# Editing a Minibinder Against a Bacterial VOC Domain

The target was a bacterial protein containing a VOC (vicinal oxygen chelate) domain. Its binding site spanned several β-strands and neighboring loops, mixing hydrophobic and charged side chains.

Target sequence: MQLDHITIRTSNLPKARAFFLEVFPDLKERPRPKAIERVPGHWLYAGEEPIVHLISSFGGRLDQGGEAWDHIGFRLDDYAGFRDRLERLQIPYAPMDIPELDERRLFFRTPGGPLIEAVFRETHNKEEM

Starting design, an 88-residue minibinder: NGYSKDEAVDVLLRVLRRTPYYRRLARNLSERQLRRILRVIASPVYEGAFDYVVYNMSVVDFRVGGLSNAEARELVDELEARAERLRQ

Computed backbone of the complex, before any changes:
């Protein structure tokens, strides 16, 4: 298990992008996958991993000023085992597959409300079991 | 275009109240919690921007409200379609 990414929601994407790239010179922007490119945002890479995701809150016309922690992603193994654990614990979740990345994702909340994204990069499909 | 966010939420709440899901949702979620969920769903009315995060967040929230995954997806699809019509 490892941290996959953080996602920050911002009312000013250009300013947030500039801040991260200036403060963290090891971060580089690369294009996002086509599956999500219609969502205004930026993915910032440390090496080959997009560890910082920026997304727009409401566009530039509503300069309500704030940035908010939107959610974090964890990279895990064993998609089917993780789903079974969420079900056993009665934690509601939403699955989302991104075939372009060979990824399967599960969205769920902590008890206090923050959104979590579990990311699985499996080369063998286990969900038929 | 022509709807404020508060007006869009009011429209979506009226749609929600006519669904077979409302009784279960109202047992598990307050009206304030339901309006908060609907405000997130209504946000693409102004931006068109947050389809996958908004979609999955809304599915999770309706599942907290007592719906199955299939029921929550059907409801989010209906509400997003109504929100899309409000943009026109």
């Amino acid at each position: 298990m490892q941290l996959d990414h953080i996602t920050i929601r911002t009312s000013n994407l250009p300013k947030a992008r500039a801040f991260f790239l200036e403060v963290f010179p090891d971060l580089k922007e690369r294009p996002r996958p086509k599956a999500i490119e219609r969502v205004p945002g930026h993915w910032l890479y440390a090496g080959e991993e997009p560890i910082v995701h920026l997304i727009s809150s409401f566009g530039g016309r509503l300069d309500q000023g704030g940035e908010a922690w939107d959610h974090i992603g964890f990279r895990l193994d064993d998609y089917a085992g993780f789903r079974d654990r969420l079900e056993r614990l009665q934690i509601p979740y939403a699955p989302m597959d991104i075939p372009e990345l060979d990824e399967r994702r599960l969205f769920f909340r902590t008890p206090g409300g923050p959104l979590i994204e579990a990311v699985f990069r499996e080369t063998h499909n286990k969900e038929e079991m | 275009n022509g709807y404020s966010k508060d007006e869009a939420v009011d429209v979506l709440l009226r749609v929600l109240r006519r669904t077979p899901y409302y009784r279960r949702l109202a047992r598990n979620l307050s009206e304030r919690q339901l309006r908060r969920i609907l405000r997130v769903i209504a946000s693409p009315v102004y931006e068109g921007a947050f389809d996958y995060v908004v979609y999955n967040m809304s599915v999770v929230d309706f599942r907290v409200g007592g719906l199955s995954n299939a029921e929550a997806r059907e409801l989010v699809d209906e509400l997003e379609a109504r929100a899309e019509r409000l943009r026109q």

All structures and outcomes here were computed, and no affinity was measured.

Initially, the binder's fourth helix supplied most of the interface, with help from the third and fifth. A script chose the edits, and each design was compared with the best so far, the incumbent. Edits always refer to binder residues.

## Design 1: Asn69Arg and Arg73Gln

Asn69Arg and Arg73Gln together sharply decreased predicted affinity, leaving the starting design as the incumbent. In the binder's fifth helix, Asn69 had grazed target Tyr93, Ala94 and Pro95, while Arg73 had hydrogen-bonded to the Pro95 backbone. A shorter glutamine might not have reached that backbone, but the variant could not be placed reliably on the target.

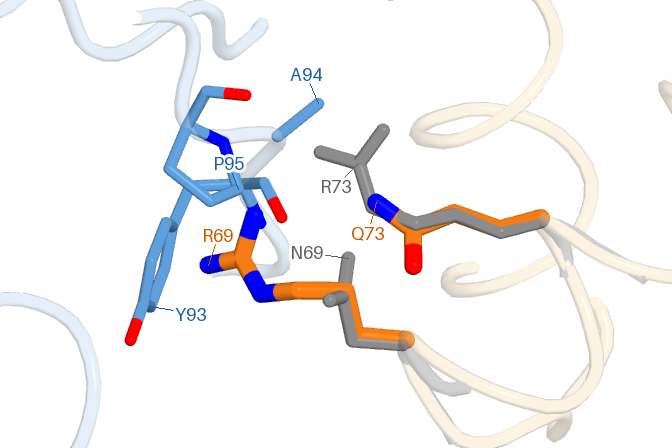
Asn69Arg and Arg73Gln are overlaid on the incumbent's pose near target Tyr93, Ala94 and Pro95, with old side chains gray, new ones orange and target residues blue. The close-ups each come from a single predicted structure, whose polar contacts are dashed; a bond that most other predictions lack is treated as absent in the text.

## Design 2: Ala42Val and Met57Glu

The pairing of Ala42Val with Met57Glu was computed to be favorable and became the incumbent. Binder position 42, in the third helix, made no lasting contact before or after. In the fourth helix, Met57 had rested against target Arg109; glutamate kept that contact, added a salt bridge to it and reached target Leu115.

The pose also shifted, bringing binder Val53 against target Ile55 and binder Asn69 against target Pro95. Charge pairing was the likeliest benefit, although neither edit was tested alone.

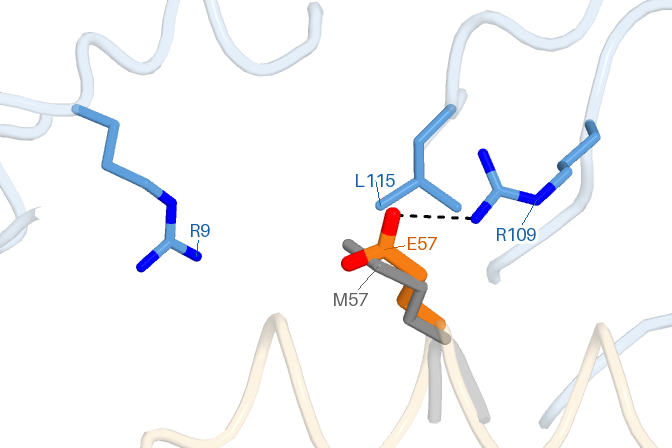
Met57Glu is shown with target Arg9, Arg109 and Leu115.

## Design 3: Ala49Leu and Arg63Phe

Predicted affinity decreased steeply with Ala49Leu and Arg63Phe, and both were discarded. Binder Ala49, in a loop, had lightly brushed target Val39 and Pro40. Binder Arg63, in the fourth helix, had hydrogen-bonded to the target Tyr93 backbone. Either a branched leucine or a rigid aromatic ring might have fitted poorly, but no dependable pose emerged to tell.

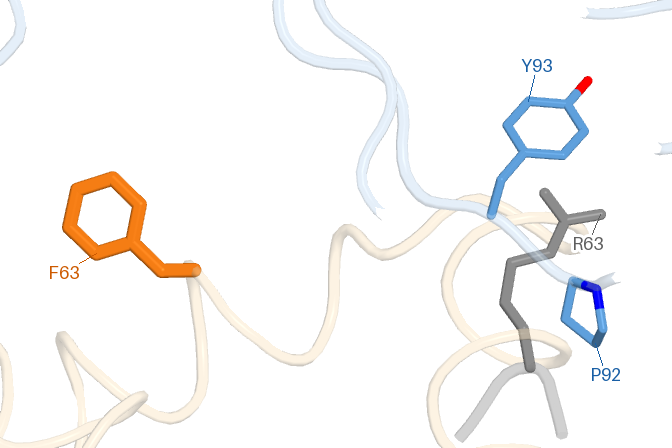
Arg63Phe is overlaid on the incumbent's pose beside target Pro92 and Tyr93.

## Design 4: Glu47Asn and Asn56Gly

Glu47Asn with Asn56Gly was computed to be strongly unfavorable and was dropped. Binder Glu47, in the third helix, had lain against target Phe58, and binder Asn56, in the fourth, against target Ala94, Met96 and Phe107. The new pose was uncertain. Glycine removes a side chain and tends to destabilize helices, so it plausibly contributed.

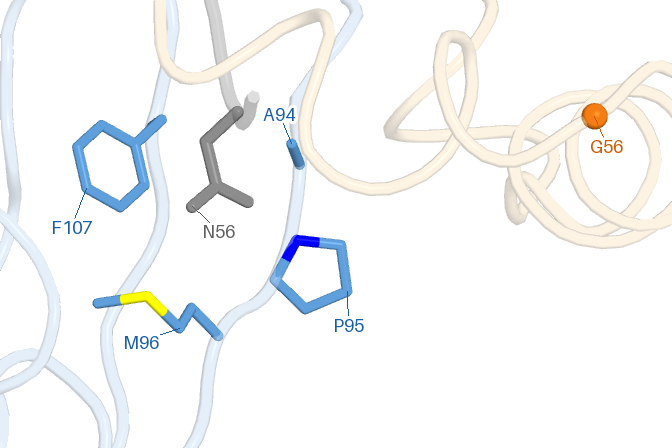
Asn56Gly is overlaid on the incumbent's pose among target Ala94, Pro95, Met96 and Phe107.

## Design 5: Lys5Glu and Glu80Arg

With Lys5Glu and Glu80Arg, predicted affinity increased, and both edits were carried forward in a new incumbent. Binder Lys5, in the first helix, had just reached target Gly59, whereas glutamate made no persistent contact. Binder Glu80, in the fifth helix, had no regular partner, and its replacement sat near the like charge of target Arg38. These contacts did not explain the gain.

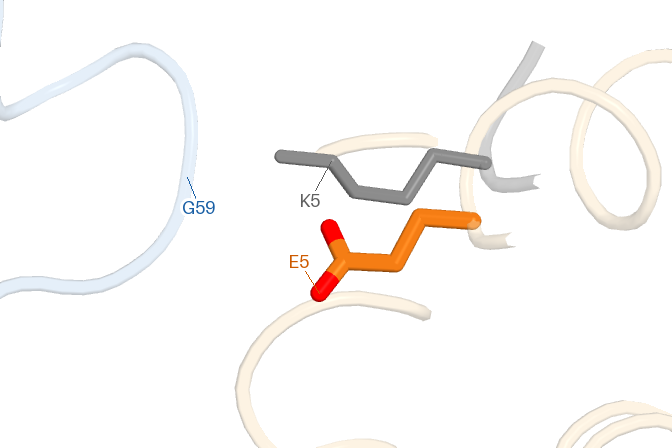
Lys5Glu is shown near target Gly59.

## Design 6: Asp61Arg and Asn69Gln

Asp61Arg and Asn69Gln brought a large decrease in predicted affinity, so Design 5 remained the incumbent. Binder Asp61, in the fourth helix, had formed a salt bridge with target Arg109, while binder Asn69 had skimmed target Tyr93, Ala94 and Pro95. No reliable pose was found, but reversing the charge opposite Arg109 probably replaced attraction with repulsion.

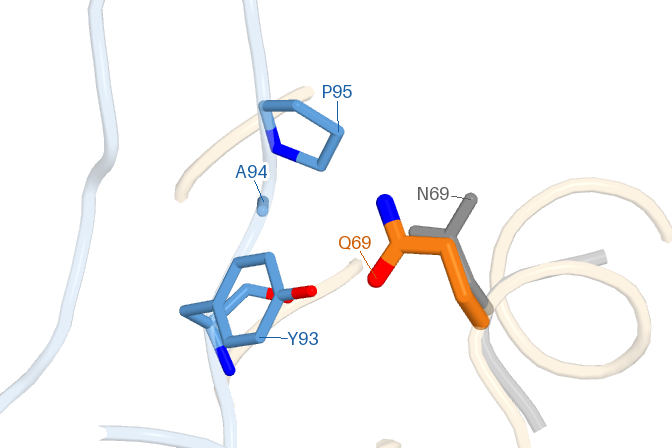
Asn69Gln is overlaid on the incumbent's pose near target Tyr93, Ala94 and Pro95.

## Design 7: Ala49Gly and Val60Arg

The combination of Ala49Gly and Val60Arg was computed to be highly unfavorable and was rejected. In the incumbent, binder Ala49 touched target Phe58, and binder Val60, in the fourth helix, nestled among target Tyr93, Ala94, Phe107 and Phe108. The variant's placement was unresolved. A long, charged arginine seemed ill suited to that hydrophobic patch, and glycine may also have loosened the binder's loop.

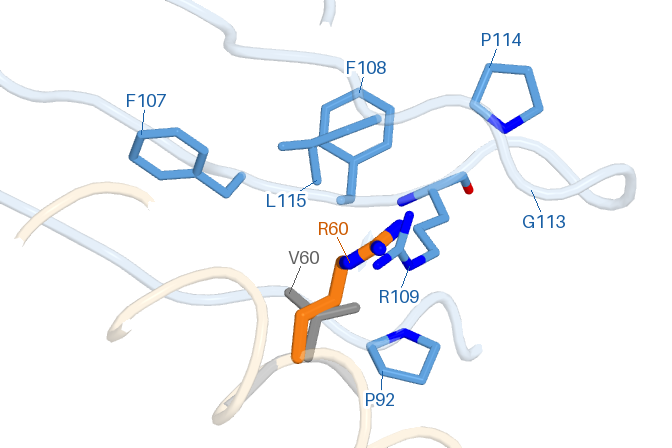
Val60Arg is overlaid on the incumbent's pose near target Pro92, Phe107, Phe108 and Arg109.

## Design 8: Glu57Asp and Val60Leu

Glu57Asp and Val60Leu, though conservative, greatly decreased predicted affinity and were not kept. Binder Glu57 had by now bridged to target Arg61 as well as Arg109, touching Leu115 and lying near the like charge of Asp70. The shorter aspartate kept the Arg109 bridge and hydrogen-bonded to its backbone, but no longer engaged Arg61 or Leu115.

Binder Leu60 retained target Tyr93 and Phe108 but traded Ala94 and Phe107 for Arg109, and binder Val64 lost target Pro92. Side-chain length appeared to matter even when chemistry was preserved.

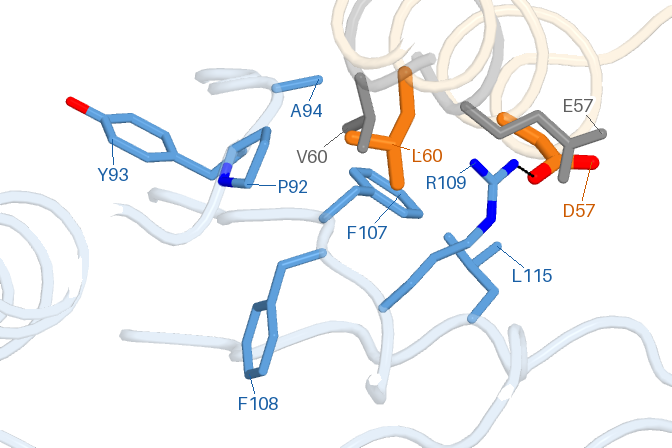
Val60Leu and Glu57Asp are shown with target Tyr93, Ala94, Phe107, Phe108, Arg109 and Leu115.

## Design 9: Arg63Met and Val64Gln

Arg63Met and Val64Gln increased predicted affinity, making this design the incumbent. At binder position 63, methionine gave up arginine's hydrogen bond to the target Tyr93 backbone and settled against target Pro92. Its fourth-helix neighbor Gln64 touched Pro92, as valine had.

Binder Asn69 now hydrogen-bonded to the Tyr93 backbone, while binder Asn56 lost target Met96 and binder Val60 lost target Phe107. Flexible methionine may have suited the nonpolar proline ring, with Asn69 compensating for the lost bond. Losing that bond alone therefore seemed an unlikely explanation for Design 3.

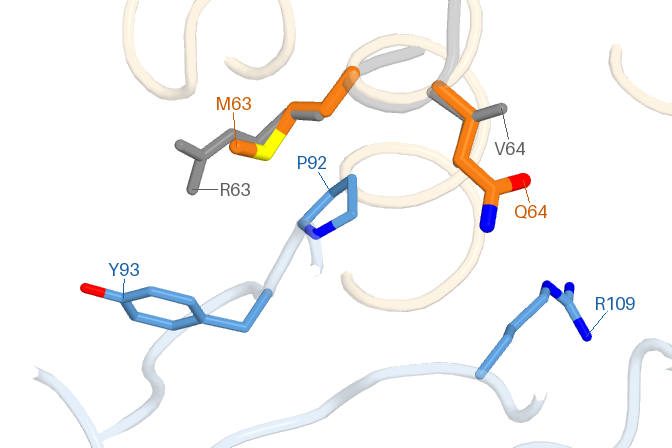
Arg63Met and Val64Gln are shown with target Pro92, Tyr93 and Arg109.

## Design 10: Ser43Ala and Glu57Tyr

Ser43Ala plus Glu57Tyr was computed to be very unfavorable, and the incumbent stood. Binder Ser43, in the third helix, had touched target Phe58 and hydrogen-bonded to the target Gly60 backbone; alanine, lacking a hydroxyl, did neither. Binder Tyr57 still met target Arg109 and Leu115 but could form no salt bridges. Binder Phe50 also lost its backbone hydrogen bond with target Arg38. These polar losses probably added up.

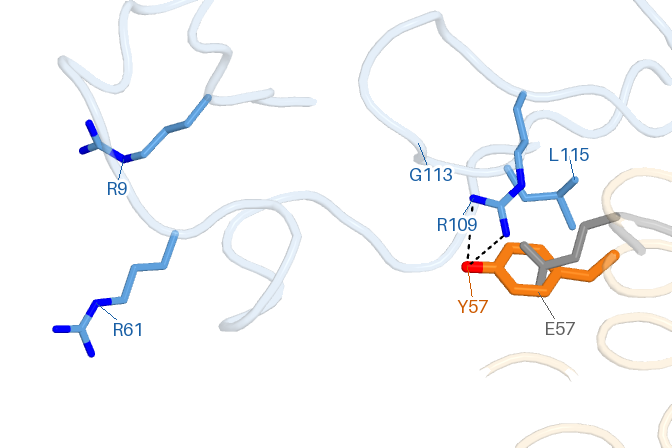
Glu57Tyr is shown with target Arg9, Arg61, Arg109 and Leu115.

## Design 11: Pro44Lys and Arg73Val

A steep decrease in predicted affinity followed Pro44Lys and Arg73Val, and neither was retained. Binder Pro44, in the third helix, had lain against target Phe58. Lysine instead hydrogen-bonded to target Ser57 and approached the positive charge of target Arg9. Binder Val73 could not reproduce arginine's bond to the target Pro95 backbone.

Binder Ser43 lost target Phe58, and binder Phe50 lost target Arg38. New contacts from binder Val60 to target Phe107 and binder Met63 to target Tyr93 apparently did not compensate.

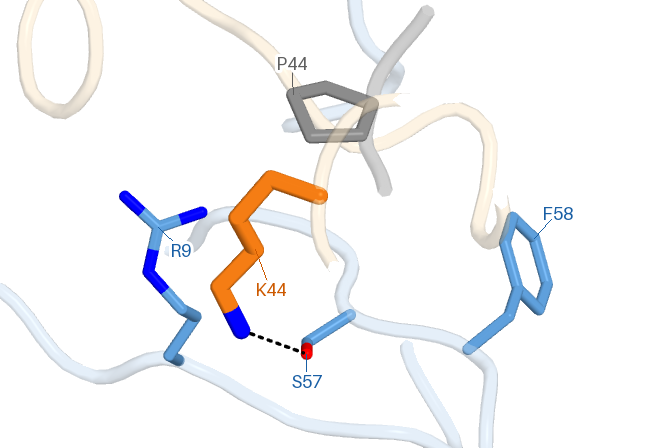
Pro44Lys is shown with target Arg9, Ser57 and Phe58.

## Design 12: Gln33Glu and Glu57Met

Gln33Glu and Glu57Met were computed to be markedly unfavorable and were set aside. Binder position 33, in the third helix, stayed clear of the target. Binder Met57 preserved contact with target Arg109 and Leu115 but forfeited the salt bridges. Binder Ser43 also lost target Phe58, and binder Asn69 its bond to target Tyr93. Mirroring Design 2, this suggested that position 57 needed charge as well as reach.

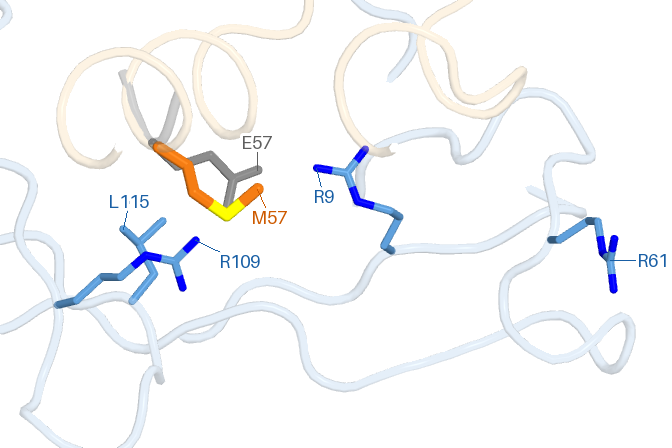
Glu57Met is shown with target Arg9, Arg61, Arg109 and Leu115.

## Design 13: Phe50Met and Glu57Arg

Predicted affinity decreased greatly under Phe50Met and Glu57Arg, leaving the incumbent unchanged. Binder Phe50, in the loop, had leaned on target Arg38 and shared a backbone hydrogen bond with it; methionine kept neither. Binder Arg57 retained only target Leu115, probably repelled by the arginines that glutamate had attracted.

Binder Glu47 and Ala49 also lost target Phe58, and binder Tyr52 lost target Val39, although binder Met63 gained target Tyr93.

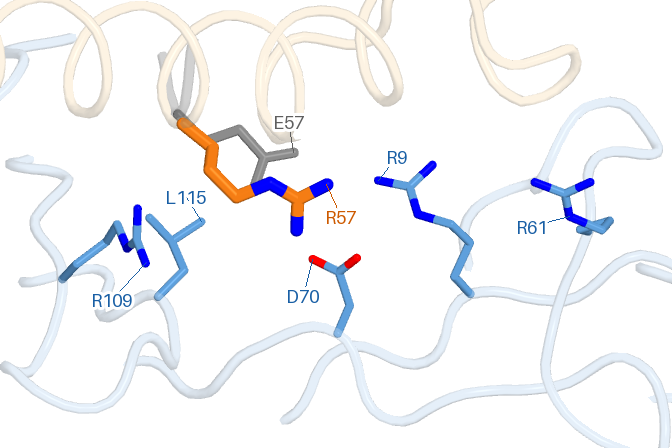
Glu57Arg is shown with target Arg9, Arg61, Asp70, Arg109 and Leu115.

## Design 14: Arg39Thr and Asp61Trp

Arg39Thr together with Asp61Trp was computed to be strongly unfavorable and was discarded. In the third helix, binder position 39 moved its contact from target Gly60 to target Arg61. Binder Trp61 lay against target Arg109 without aspartate's salt bridge, and the unedited binder Glu57 lost its bridges too. Binder Val60 newly touched Arg109 and binder Gln64 hydrogen-bonded to it, but neutral contacts seemed a poor substitute for charge pairing.

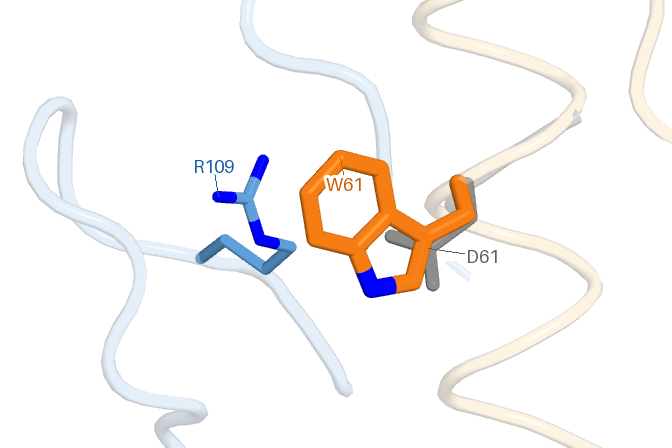
Asp61Trp is shown beside target Arg109.

## Design 15: Glu47Asp and Glu57Tyr

Glu47Asp and Glu57Tyr decreased predicted affinity by a wide margin and were rejected. The model gave no trustworthy pose. Shortening binder Glu47 may have weakened its contact with target Phe58, while binder Tyr57 again removed the charge facing target Arg61 and Arg109.

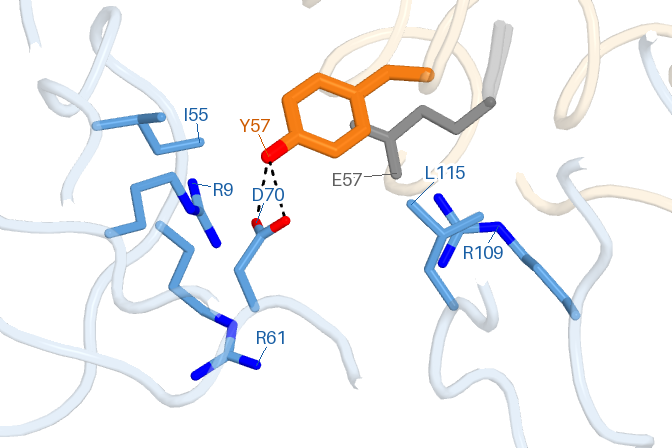
Glu57Tyr is overlaid near target Arg9, Ile55, Arg61, Asp70, Arg109 and Leu115.

## Design 16: Val40Phe and Glu47Lys

For Val40Phe with Glu47Lys, predicted affinity decreased, and the incumbent was kept. Binder Val40, in the third helix, had grazed target Gly60 and Arg61; phenylalanine made fuller contact with Arg61. Binder Lys47 touched target Phe58, as glutamate had. The contacts offered no clear explanation, though added positive charge may have been unwelcome at this arginine-rich site.

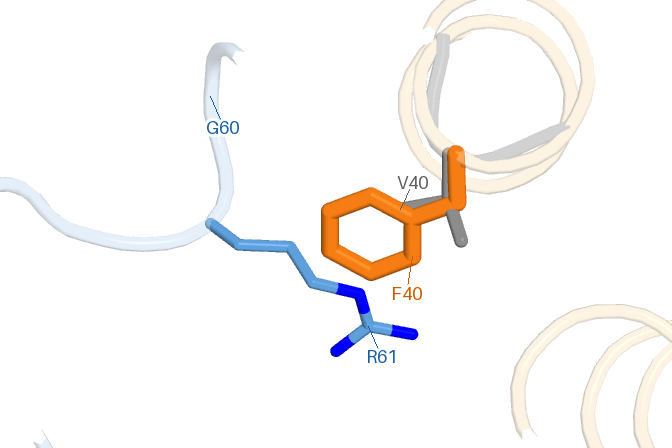
Val40Phe is shown with target Gly60 and Arg61.

## Design 17: Pro44Ala and Val53Thr

Pro44Ala and Val53Thr were computed to be highly unfavorable and were not adopted. Binder Ala44 still touched target Phe58. In the fourth helix, binder Val53 had met target Ile55 and His71, but threonine kept only His71, perhaps because a hydroxyl suited isoleucine less well than a methyl group.

Binder Phe50 lost target Arg38, and binder Asp51 lost target Phe58. Binder Val40 and Val54 reached Phe58, and binder Glu47 hydrogen-bonded to the target Gly59 backbone, apparently without making up the difference.

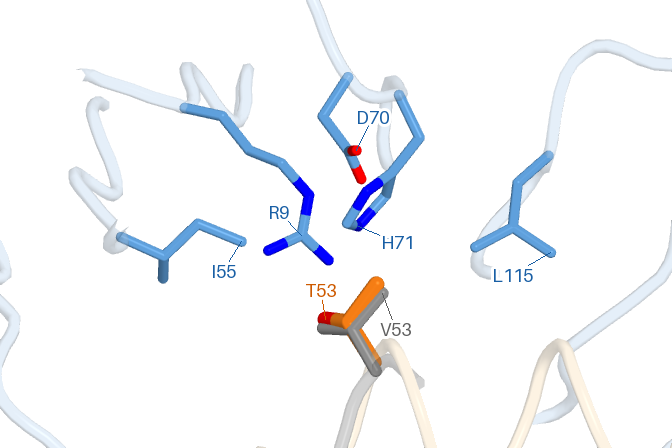
Val53Thr is shown with target Arg9, Ile55, Asp70, His71 and Leu115.

## What the predictions favored

Design 9 was the best overall, with a confidently modelled interface and a large increase in predicted affinity over the start. It carried Lys5Glu, Ala42Val, Met57Glu, Arg63Met, Val64Gln and Glu80Arg.

Final sequence: NGYSEDEAVDVLLRVLRRTPYYRRLARNLSERQLRRILRVIVSPVYEGAFDYVVYNESVVDFMQGGLSNAEARELVDELRARAERLRQ

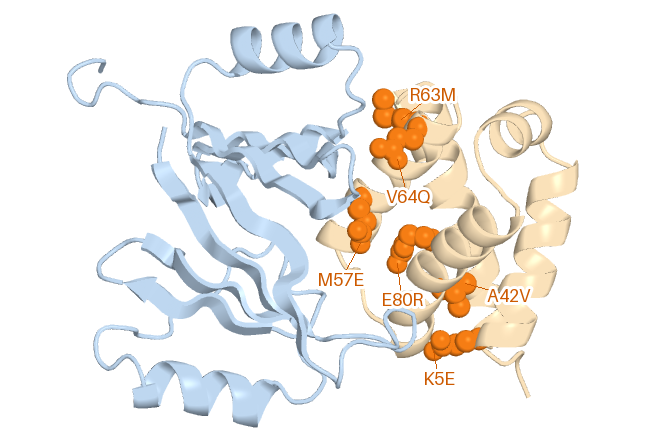
The final complex shows the target in pale blue, the binder in pale orange and the side chains that differ from the start as orange spheres.

Because edits came in pairs, preferences at single positions remained inferences. The clearest was for acidic side chains facing the target's arginines. Binder Glu57 paired with target Arg61 and Arg109, binder Asp61 with Arg109, and the unedited binder Asp51 with target Arg9.

The predictions also favored compact valines at binder positions 53 and 60, facing target Ile55 and the Tyr93, Ala94 and Phe108 patch, respectively. Binder Tyr52 and Asn56 covered target Phe107, while binder Met63 and Gln64 met target Pro92.

Around this core, binder Ser43, Pro44, Glu47 and Ala49 surrounded target Phe58. Binder Ser43, Phe50, Asn69 and Arg73 hydrogen-bonded to the target backbone at Gly60, Arg38, Tyr93 and Pro95, respectively.

The changes to avoid, by these predictions, were removing or reversing the binder's charge at 57 or 61, shortening Glu57, enlarging Val60, making Val53 polar, introducing glycine at the interface and placing positive charge near target Arg9.